The target is a transglycosylase SLT domain-containing protein from Rhodobacterales.

Target sequence: MIRYPVTVIQGAPSVRPQARLNFVPRTRWGKGAQANAWARATMSAVAAQGLDSVVPRDIETWCPAYAENSPTLRRAFWVGMMSALSKHESTYNPQAVGGGGLWYGLLQILPATARGYGCRATTGAGLQNPIDNLSCAARIMGRTVKRDRAVALHDGRWRGVAADWGPMSNRAKVAEMSAWTRKQDYCVVRERQRPVLRPATLMAGRESATVSTMGDGSSE

Starting minibinder: DDDDDDDDEVLNRQQLQYLAAKHMQRRHGVKTLSPEQAEEAERAIDRVMRDPKEYTRKEFKEYLRQQ

Co-folded model of the target and the binder:
């Protein structure tokens, strides 16, 4: 593990309003204030659990851009995937109660499991709070994804997220969820984004400033 | 869980939770587990999931009967 060196030169970052603080990944929860609040809270939760430090073995199925992404865009994948999973667990309903009283909320967490992980919400009613439910799910996934380096693999056991969530062991549901995540901006590989202009053009910048070449750009 | 389920399939935790809850409900004659009964079921699942031996669906059902 690499630590920040103690002698790092302090460059006070200039305050840049909103660029990173306002990032809200697209999710299956929609675009309103509620969906944004859930997404932001889950971004914080997945960061706290270090999920962005893991490159799952099966990540190509889910998010082809992930391995090359910044930590912020990697976190976006986890939030998007959790939103897709919530379709199959609760139909996006934070009040859902499943299994005849076993599982609660967006990601259908058992209260005893939440207590074992030290989650903030430890009762059924507490797990019906969407932000606490998602935070608890990130805590669970933080352990198993780090252990297994997987989203949904089977190698004699279900690994990663699939260790704990039933839809992740269902081939059709995994296909539906991963098809959705692959289409998100934070999962699309953009090979055409590489600049075609070389930085050495900077050394030749005088020529772009030549006034005599501006005289004939009036057509269409 | 019965007709088209693979007895040799190794289950994930949510699937184990369902089986354990059904077993406990039948054993105690209740429709809803008490918090204490739910915690007991969770401990049984924890033991199986930490065991180096991988439990199939069939083996987990047998494990529950022996509890």
């Amino acid at each position: 593990m690499i630590r920040y060196p103690v002698t790092v030169i302090q460059g006070a970052p200039s305050v840049r309003p909103q660029a990173r603080l306002n990032f809200v990944p697209r999710t299956r929860w929609g675009k309103g204030a509620q969906a944004n609040a859930w997404a932001r809270a889950t971004m914080s939760a997945v960061a706290a659990q270090g999920l962005d430090s893991v490159v799952p073995r099966d990540i190509e199925t889910w998010c082809p851009a992930y391995a090359e992404n910044s930590p912020t865009l990697r976190r976006a994948f986890w939030v998007g995937m959790m939103s897709a999973l919530s379709k199959h667990e609760s139909t996006y309903n934070p009040q859902a109660v499943g299994g005849g009283g076993l599982w609660y909320g967006l990601l259908q967490i058992l209260p005893a499991t939440a207590r074992g992980y030290g989650c903030r919400a430890t009762t059924g009613a507490g797990l019906q709070n969407p932000i606490d439910n998602l935070s608890c799910a990130a805590r669970i996934m933080g352990r198993t994804v780090k252990r297994d380096r997987a989203v949904a693999l089977h190698d004699g056991r279900w690994r990663g997220v699939a260790a704990d969530w039933g839809p992740m062991s269902n081939r059709a549901k995994v296909a539906e969820m991963s098809a959705w995540t692959r289409k998100q901006d934070y999962c699309v590989v953009r090979e055409r984004q590489r600049p075609v202009l070389r930085p050495a053009t900077l050394m030749a910048g005088r020529e772009s400033a030549t006034v005599s070449t501006m005289g004939d750009g009036s057509s269409e | 869980d019965d007709d088209d389920d693979d007895d040799d399939e190794v289950l994930n935790r949510q699937q184990l939770q369902y089986l354990a809850a059904k077993h406990m409900q039948r054993r105690h004659g209740v429709k809803t587990l008490s918090p204490e009964q739910a915690e007991e079921a969770e401990r049984a699942i924890d033991r199986v999931m930490r065991d180096p031996k991988e439990y199939t669906r069939k083996e987990f059902k047998e494990y529950l009967r022996q509890q």

Every structure and binding outcome here is a computer prediction, not a measurement.

## Round 1

With Q15H+D51Y+P52Q, predicted affinity decreases. The binder's D51 makes a backbone hydrogen bond to the target's R157, whereas Y51 has no steady contact. Positions 15 and 52 only graze the target before and after, so the lost bond is a plausible cause.

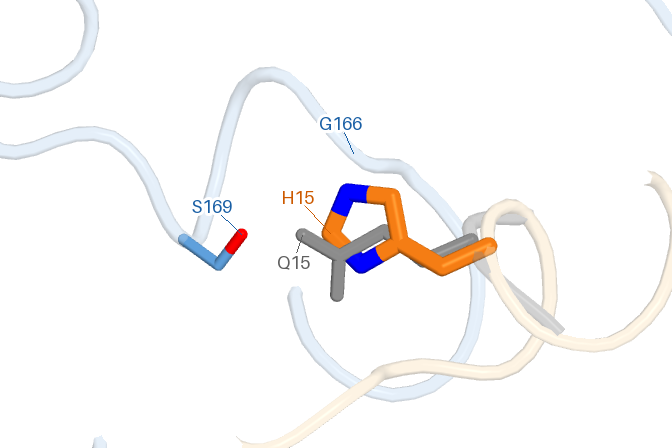
Q15H beside the target's G166 and S169, with the old side chain gray, the new one orange and target residues blue. Dashes in these pictures mark polar contacts in a single prediction; the description keeps to bonds found in a majority of the models.

## Round 2

Q14M+Q17F is predicted to bind far more weakly, and no reliable complex emerges. In the parent sequence, Q14 hydrogen-bonds to the target's E89 and the backbone of D164 and G166, while Q17 bonds to the target's W103 and T113. Both replacements are hydrophobic, so losing the side-chain bonds probably matters.

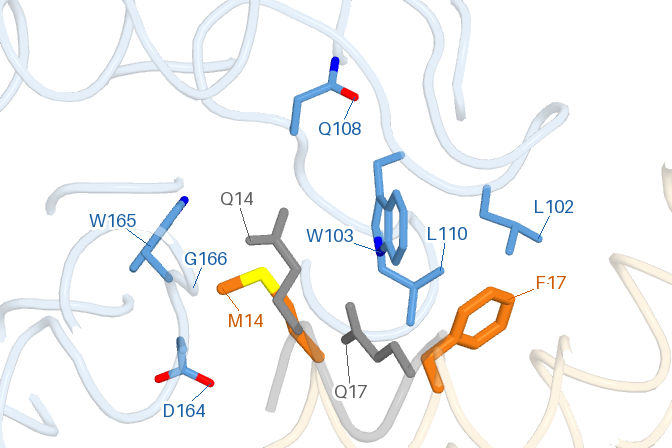
Q14M+Q17F among target residues including W103, L110 and G166.

## Round 3

Predicted affinity falls sharply with V10A+Q14E+E42R, again without a dependable pose. Glutamate at 14 would replace a hydrogen-bond donor with a negative charge facing the target's E89. However, E42R also reverses a charge beside the target's L110 and T113, and V10A trims a residue at the target's W158, so blame cannot be assigned.

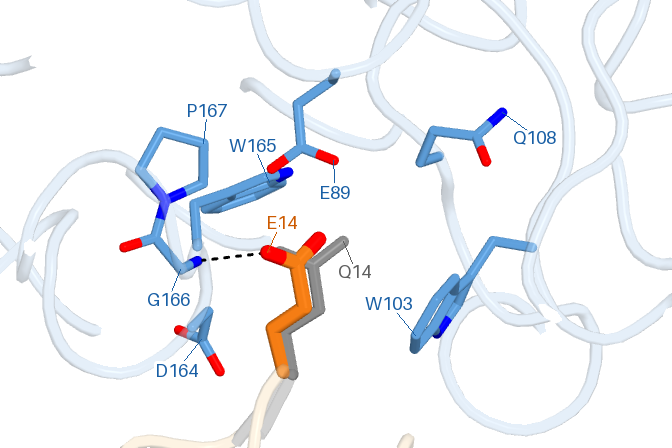
Q14E near the target's E89, W103 and G166.

## Round 4

Q17E+Y18L increases predicted affinity and becomes the parent sequence. E17 keeps the hydrogen bond to the target's W103 and now rests against it, giving up T113 and L110. A carboxylate is a good acceptor for tryptophan's ring NH, which may help. L18 packs against W103 as tyrosine did.

Elsewhere, the binder's Q14, Q15 and L33 gain contacts with the target's W165, S169 and G100, respectively, while its E39 and M49 lose their links to the target's R115 and R157.

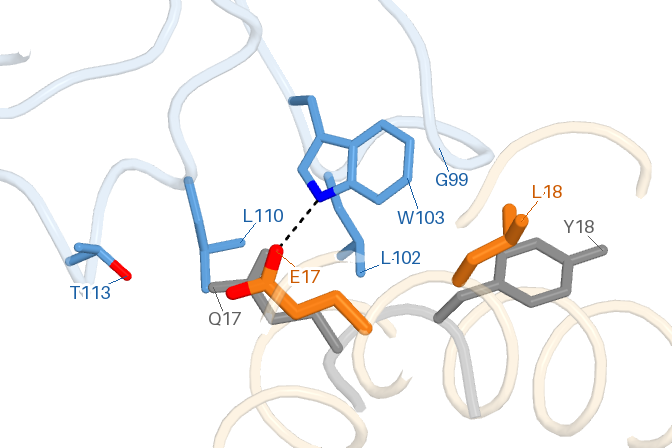
Q17E+Y18L around the target's L102, W103, L110 and T113.

## Round 5

R13K+E17A+L33I brings a large decrease in predicted affinity. K13 retains the backbone bond to the target's A163 but loses arginine's packing and salt bridge with D164. A17 still touches the target's W103 but cannot hydrogen-bond to it. I33 preserves leucine's contacts, making the polar losses the likelier explanation.

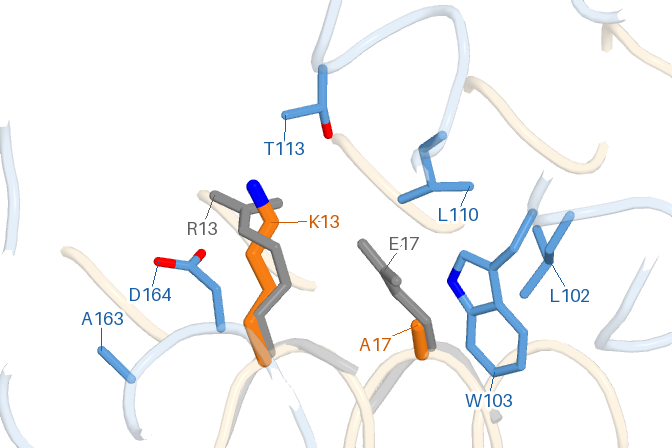
R13K+E17A near the target's W103, A163 and D164.

## Round 6

Q15E+T32P+A38S is predicted to bind much more weakly, and its placement is uncertain. The parent's Q15 hydrogen-bonds to the target's S169, while T32 and A38 merely brush the target's G100–L102 loop. The added charge or a proline-constrained binder loop could be responsible, but these modest contacts do not settle it.

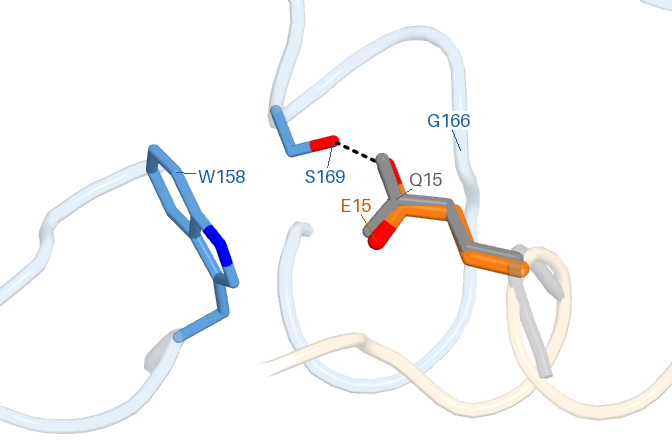
Q15E beside the target's W158, G166 and S169.

## Round 7

For N12T+R13Q, predicted affinity drops steeply and no trustworthy pose remains. N12, just before the binder's first helix, lies against the target's W158 and A163 and hydrogen-bonds to the backbone of A162 and W165. Branched threonine probably cannot reproduce that geometry, and neutral Q13 cannot form a salt bridge with the target's D164.

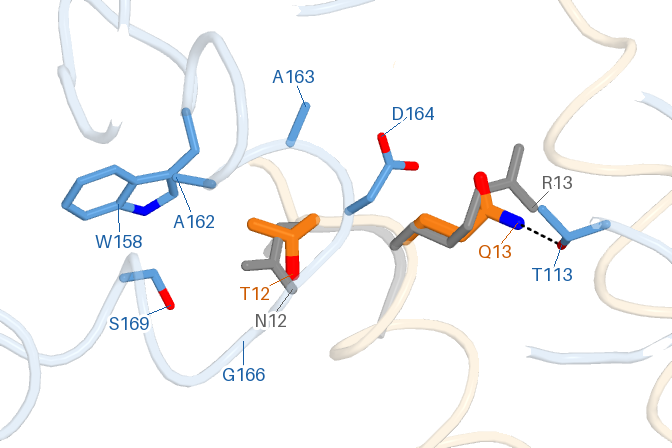
N12T+R13Q with target residues including W158, A162 and D164.

## Round 8

V10T+E17M+E54K decreases predicted affinity. M17 spreads across the target's L102, W103 and L110 but forfeits the W103 hydrogen bond. K54 loses the salt bridge to the target's R157, and the binder's L33 leaves the target's G100 and L102. New bonds, including one from T10 to the target's H154, apparently do not compensate.

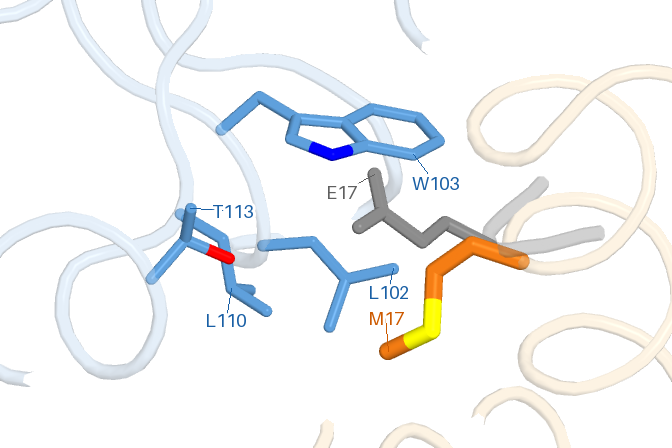
E17M against the target's L102, W103, L110 and T113.

## Round 9

L18R+I45L+E54P is predicted to bind more tightly and is carried forward. R18 packs against the target's W103, as tyrosine and leucine did, and position 45 stays out of steady contact. P54 rests on the target's R157 without glutamate's salt bridge, so that charge pair appears dispensable.

The binder's V10, R13 and A41 gain contacts with the target's R157, T113 and L102, respectively. Proline may stiffen its loop and improve the overall fit, but no single swap can take the credit.

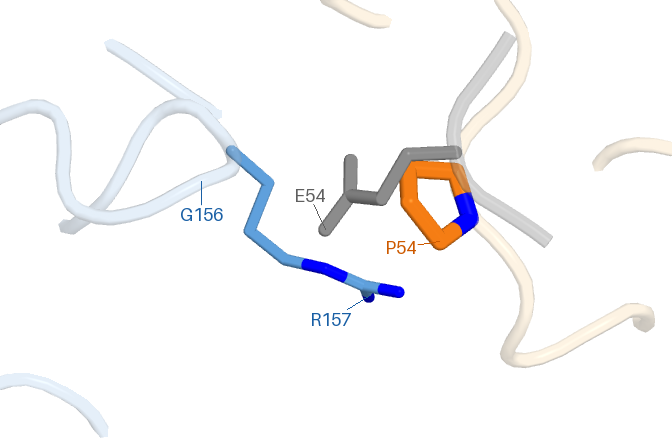
E54P beside the target's G156 and R157.

## Round 10

Predicted affinity decreases with Q14R+L16I+H28Y. R14 forms a salt bridge with the target's E89 and bonds to the Q108 backbone, but drops glutamine's bonds to D164 and G166. The binder's V10, N12 and P52 also lose hydrogen bonds involving the target's W158, W165 and R157. Positions 16 and 28 make no steady contact before or after.

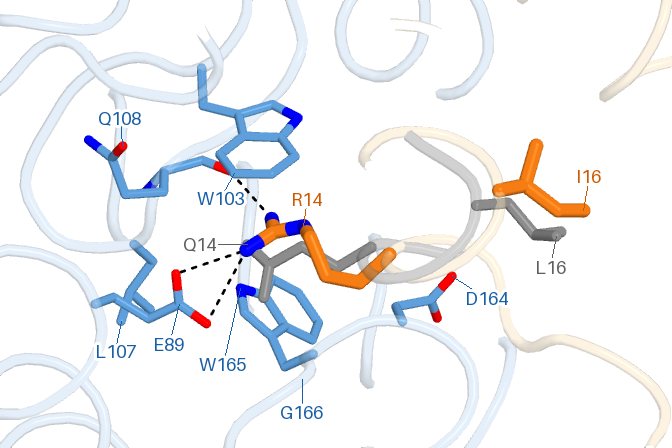
Q14R+L16I near the target's E89, W103 and Q108.

## Round 11

N12Q+E17H+A21V causes a large fall in predicted affinity, leaving no credible binding pose. Glutamine's extra length may misplace the amide that N12 offers to the target's backbone and S169. H17 removes the carboxylate at the target's W103, and V21 adds bulk where alanine already meets the target's L102. Any of these could spoil the fit.

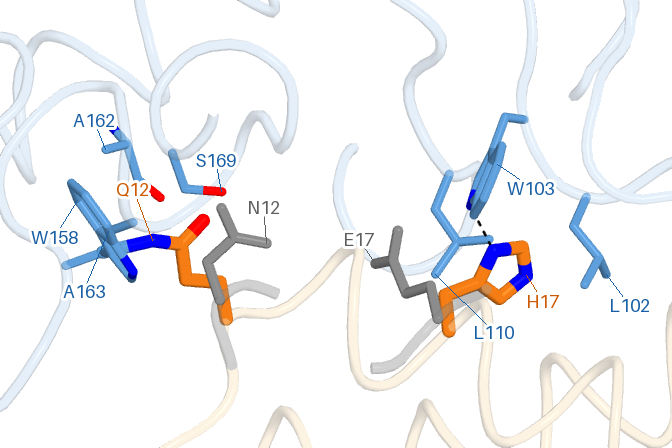
N12Q+E17H near the target's W103, W158, A162 and S169.

## Round 12

M24I+L45I+D51S leaves predicted affinity essentially unchanged, so the parent sequence stays. Positions 24 and 45 remain off the interface. S51 and the binder's M49 gain backbone bonds to the target's R157, perhaps offset by the loss of the V10, R13 and A41 contacts gained in round 9.

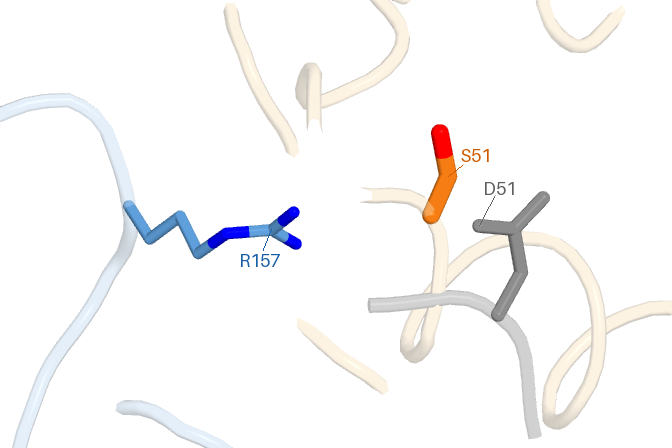
D51S beside the target's R157.

## Round 13

Q14R+M24I+D46L is predicted to bind about as tightly as the parent sequence, which is kept. R14 again pairs with the target's E89, with the same losses as in round 10, while the binder's E42 gains a bond to the target's A112 backbone. Neither I24 nor L46 steadily touches the target.

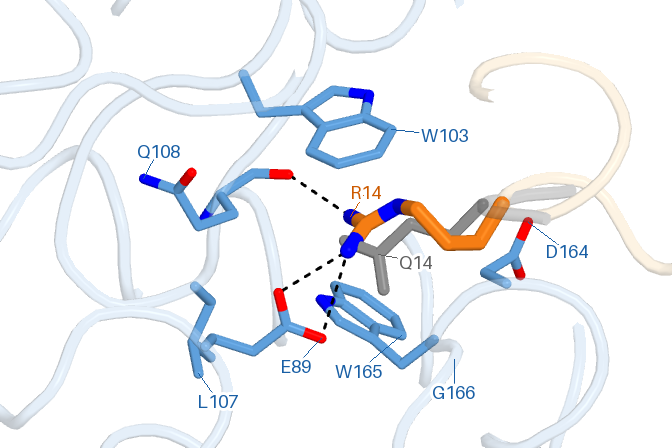
Q14R among the target's E89, W103, Q108 and G166.

## Round 14

With Q14R+M24I, predicted affinity again holds level and the parent sequence stands. The contact changes match round 13, so D46L makes little difference there. Arginine seems tolerable at 14, perhaps because it still donates to the target's E89. That points to L16I or H28Y in round 10's decline, though neither contacts the target steadily.

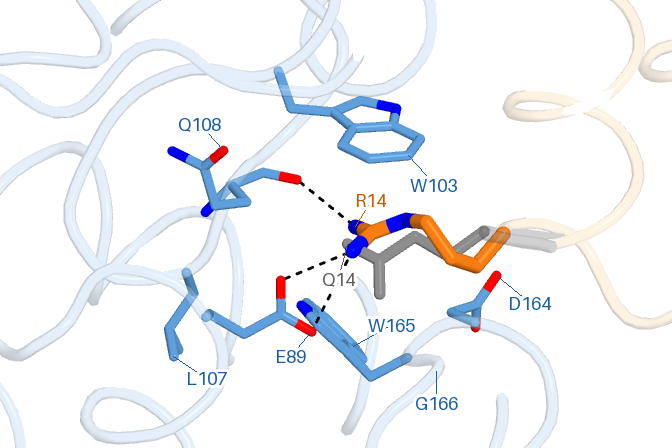
Q14R with the target's E89, Q108, D164 and W165.

## Round 15

Q14L+Q15I+A41Y is predicted to bind far more weakly, with no convincing complex. Like methionine, L14 cannot hydrogen-bond to the target's E89. Q15 makes only glancing contact in this parent, but tyrosine at 41 may crowd the target's L102, where alanine fits.

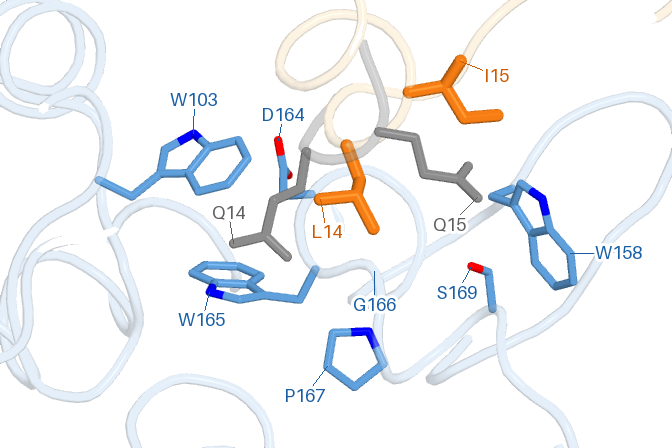
Q14L+Q15I near the target's W103, W158, G166 and S169.

## Round 16

P52L+E59Q sharply decreases predicted affinity. L52 keeps the backbone bond to the target's R157, position 59 stays off the interface, and the binder's A41 loses touch with the target's L102. So small a contact change hardly explains the drop, although proline may help shape the binder's loop.

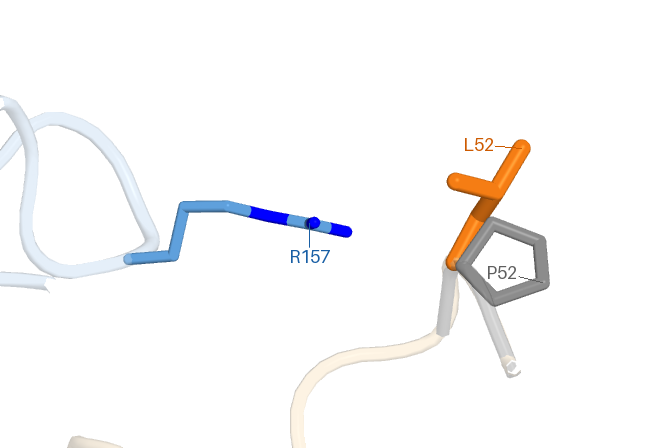
P52L beside the target's R157.

## Round 17

A large decrease in predicted affinity follows Q14Y+P54R. Y14 still lies against the target's W103 and G166 but makes none of glutamine's hydrogen bonds, and the binder's V10 and N12 lose bonds too. R54 puts a positive charge next to the target's R157, so repulsion may add to the cost.

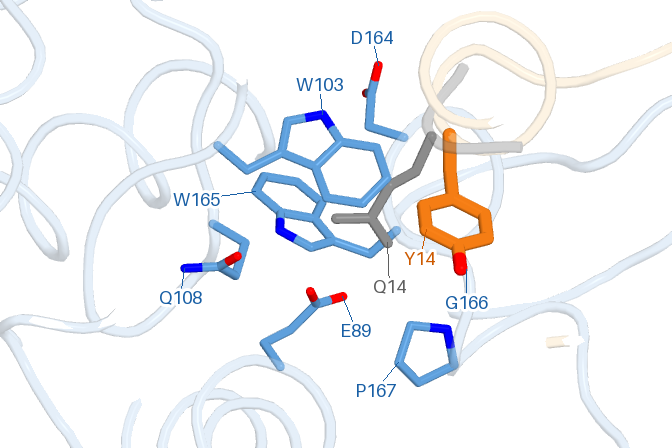
Q14Y near the target's E89, W103 and G166.

## Round 18

V10P+E17Q+P52G is predicted to bind much more weakly. P10, Q17 and G52 keep their hydrogen bonds to the target's W158, W103 and R157, respectively, but P10 no longer packs against R157, nor Q17 against L110. The binder's R13 and A41 also lose contacts, while its E39 replaces E42 at the target's R115. Glycine may loosen the loop, though the cause remains unclear.

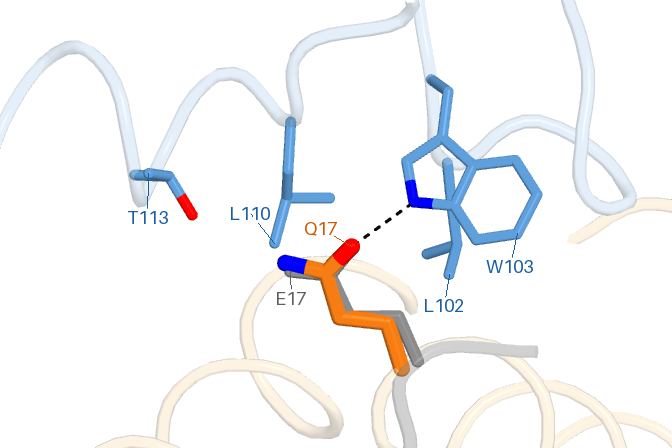
E17Q beside the target's L102, W103, L110 and T113.

## The final design

The best design comes from round 9. It carries Q17E+Y18R+I45L+E54P relative to the start and is predicted to bind more tightly, with a confidently modelled interface.

Final sequence: DDDDDDDDEVLNRQQLERLAAKHMQRRHGVKTLSPEQAEEAERALDRVMRDPKPYTRKEFKEYLRQQ

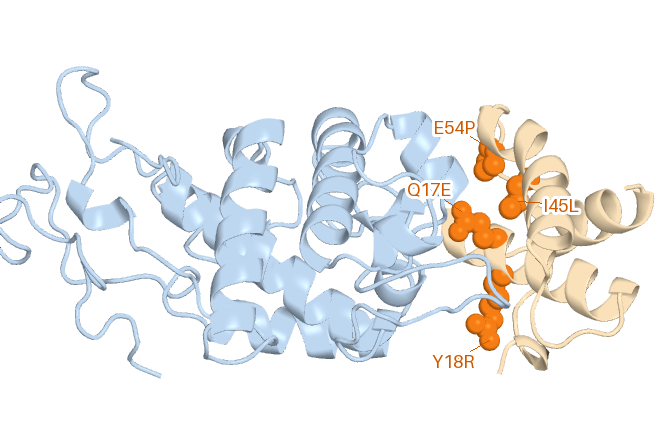
The whole final complex, with the target pale blue, the binder pale orange and side chains that differ from the start as orange spheres.

## What this target wants

The predictions favor a polar core at binder positions 12–14 and 17, though most evidence comes from combined swaps. Asparagine at 12 bonds to the target's backbone, and arginine at 13 pairs with the target's D164. Position 14 suits a flexible donor to the target's E89, either glutamine or arginine. Glutamate at 17 accepts a hydrogen bond from the target's W103, against which several side chains can pack from position 18.

Around this core, the favored design places small alanines at 21 and 41 and leucine at 33 against the target's L102, glutamate at 42 by the target's R115, and valine at 10 and prolines at 52 and 54 by the target's R157.

The predictions argue against replacing N12, R13 or P52, putting hydrophobic, aromatic or acidic residues at 14, removing the carboxylate at 17, and placing a positive charge at 54.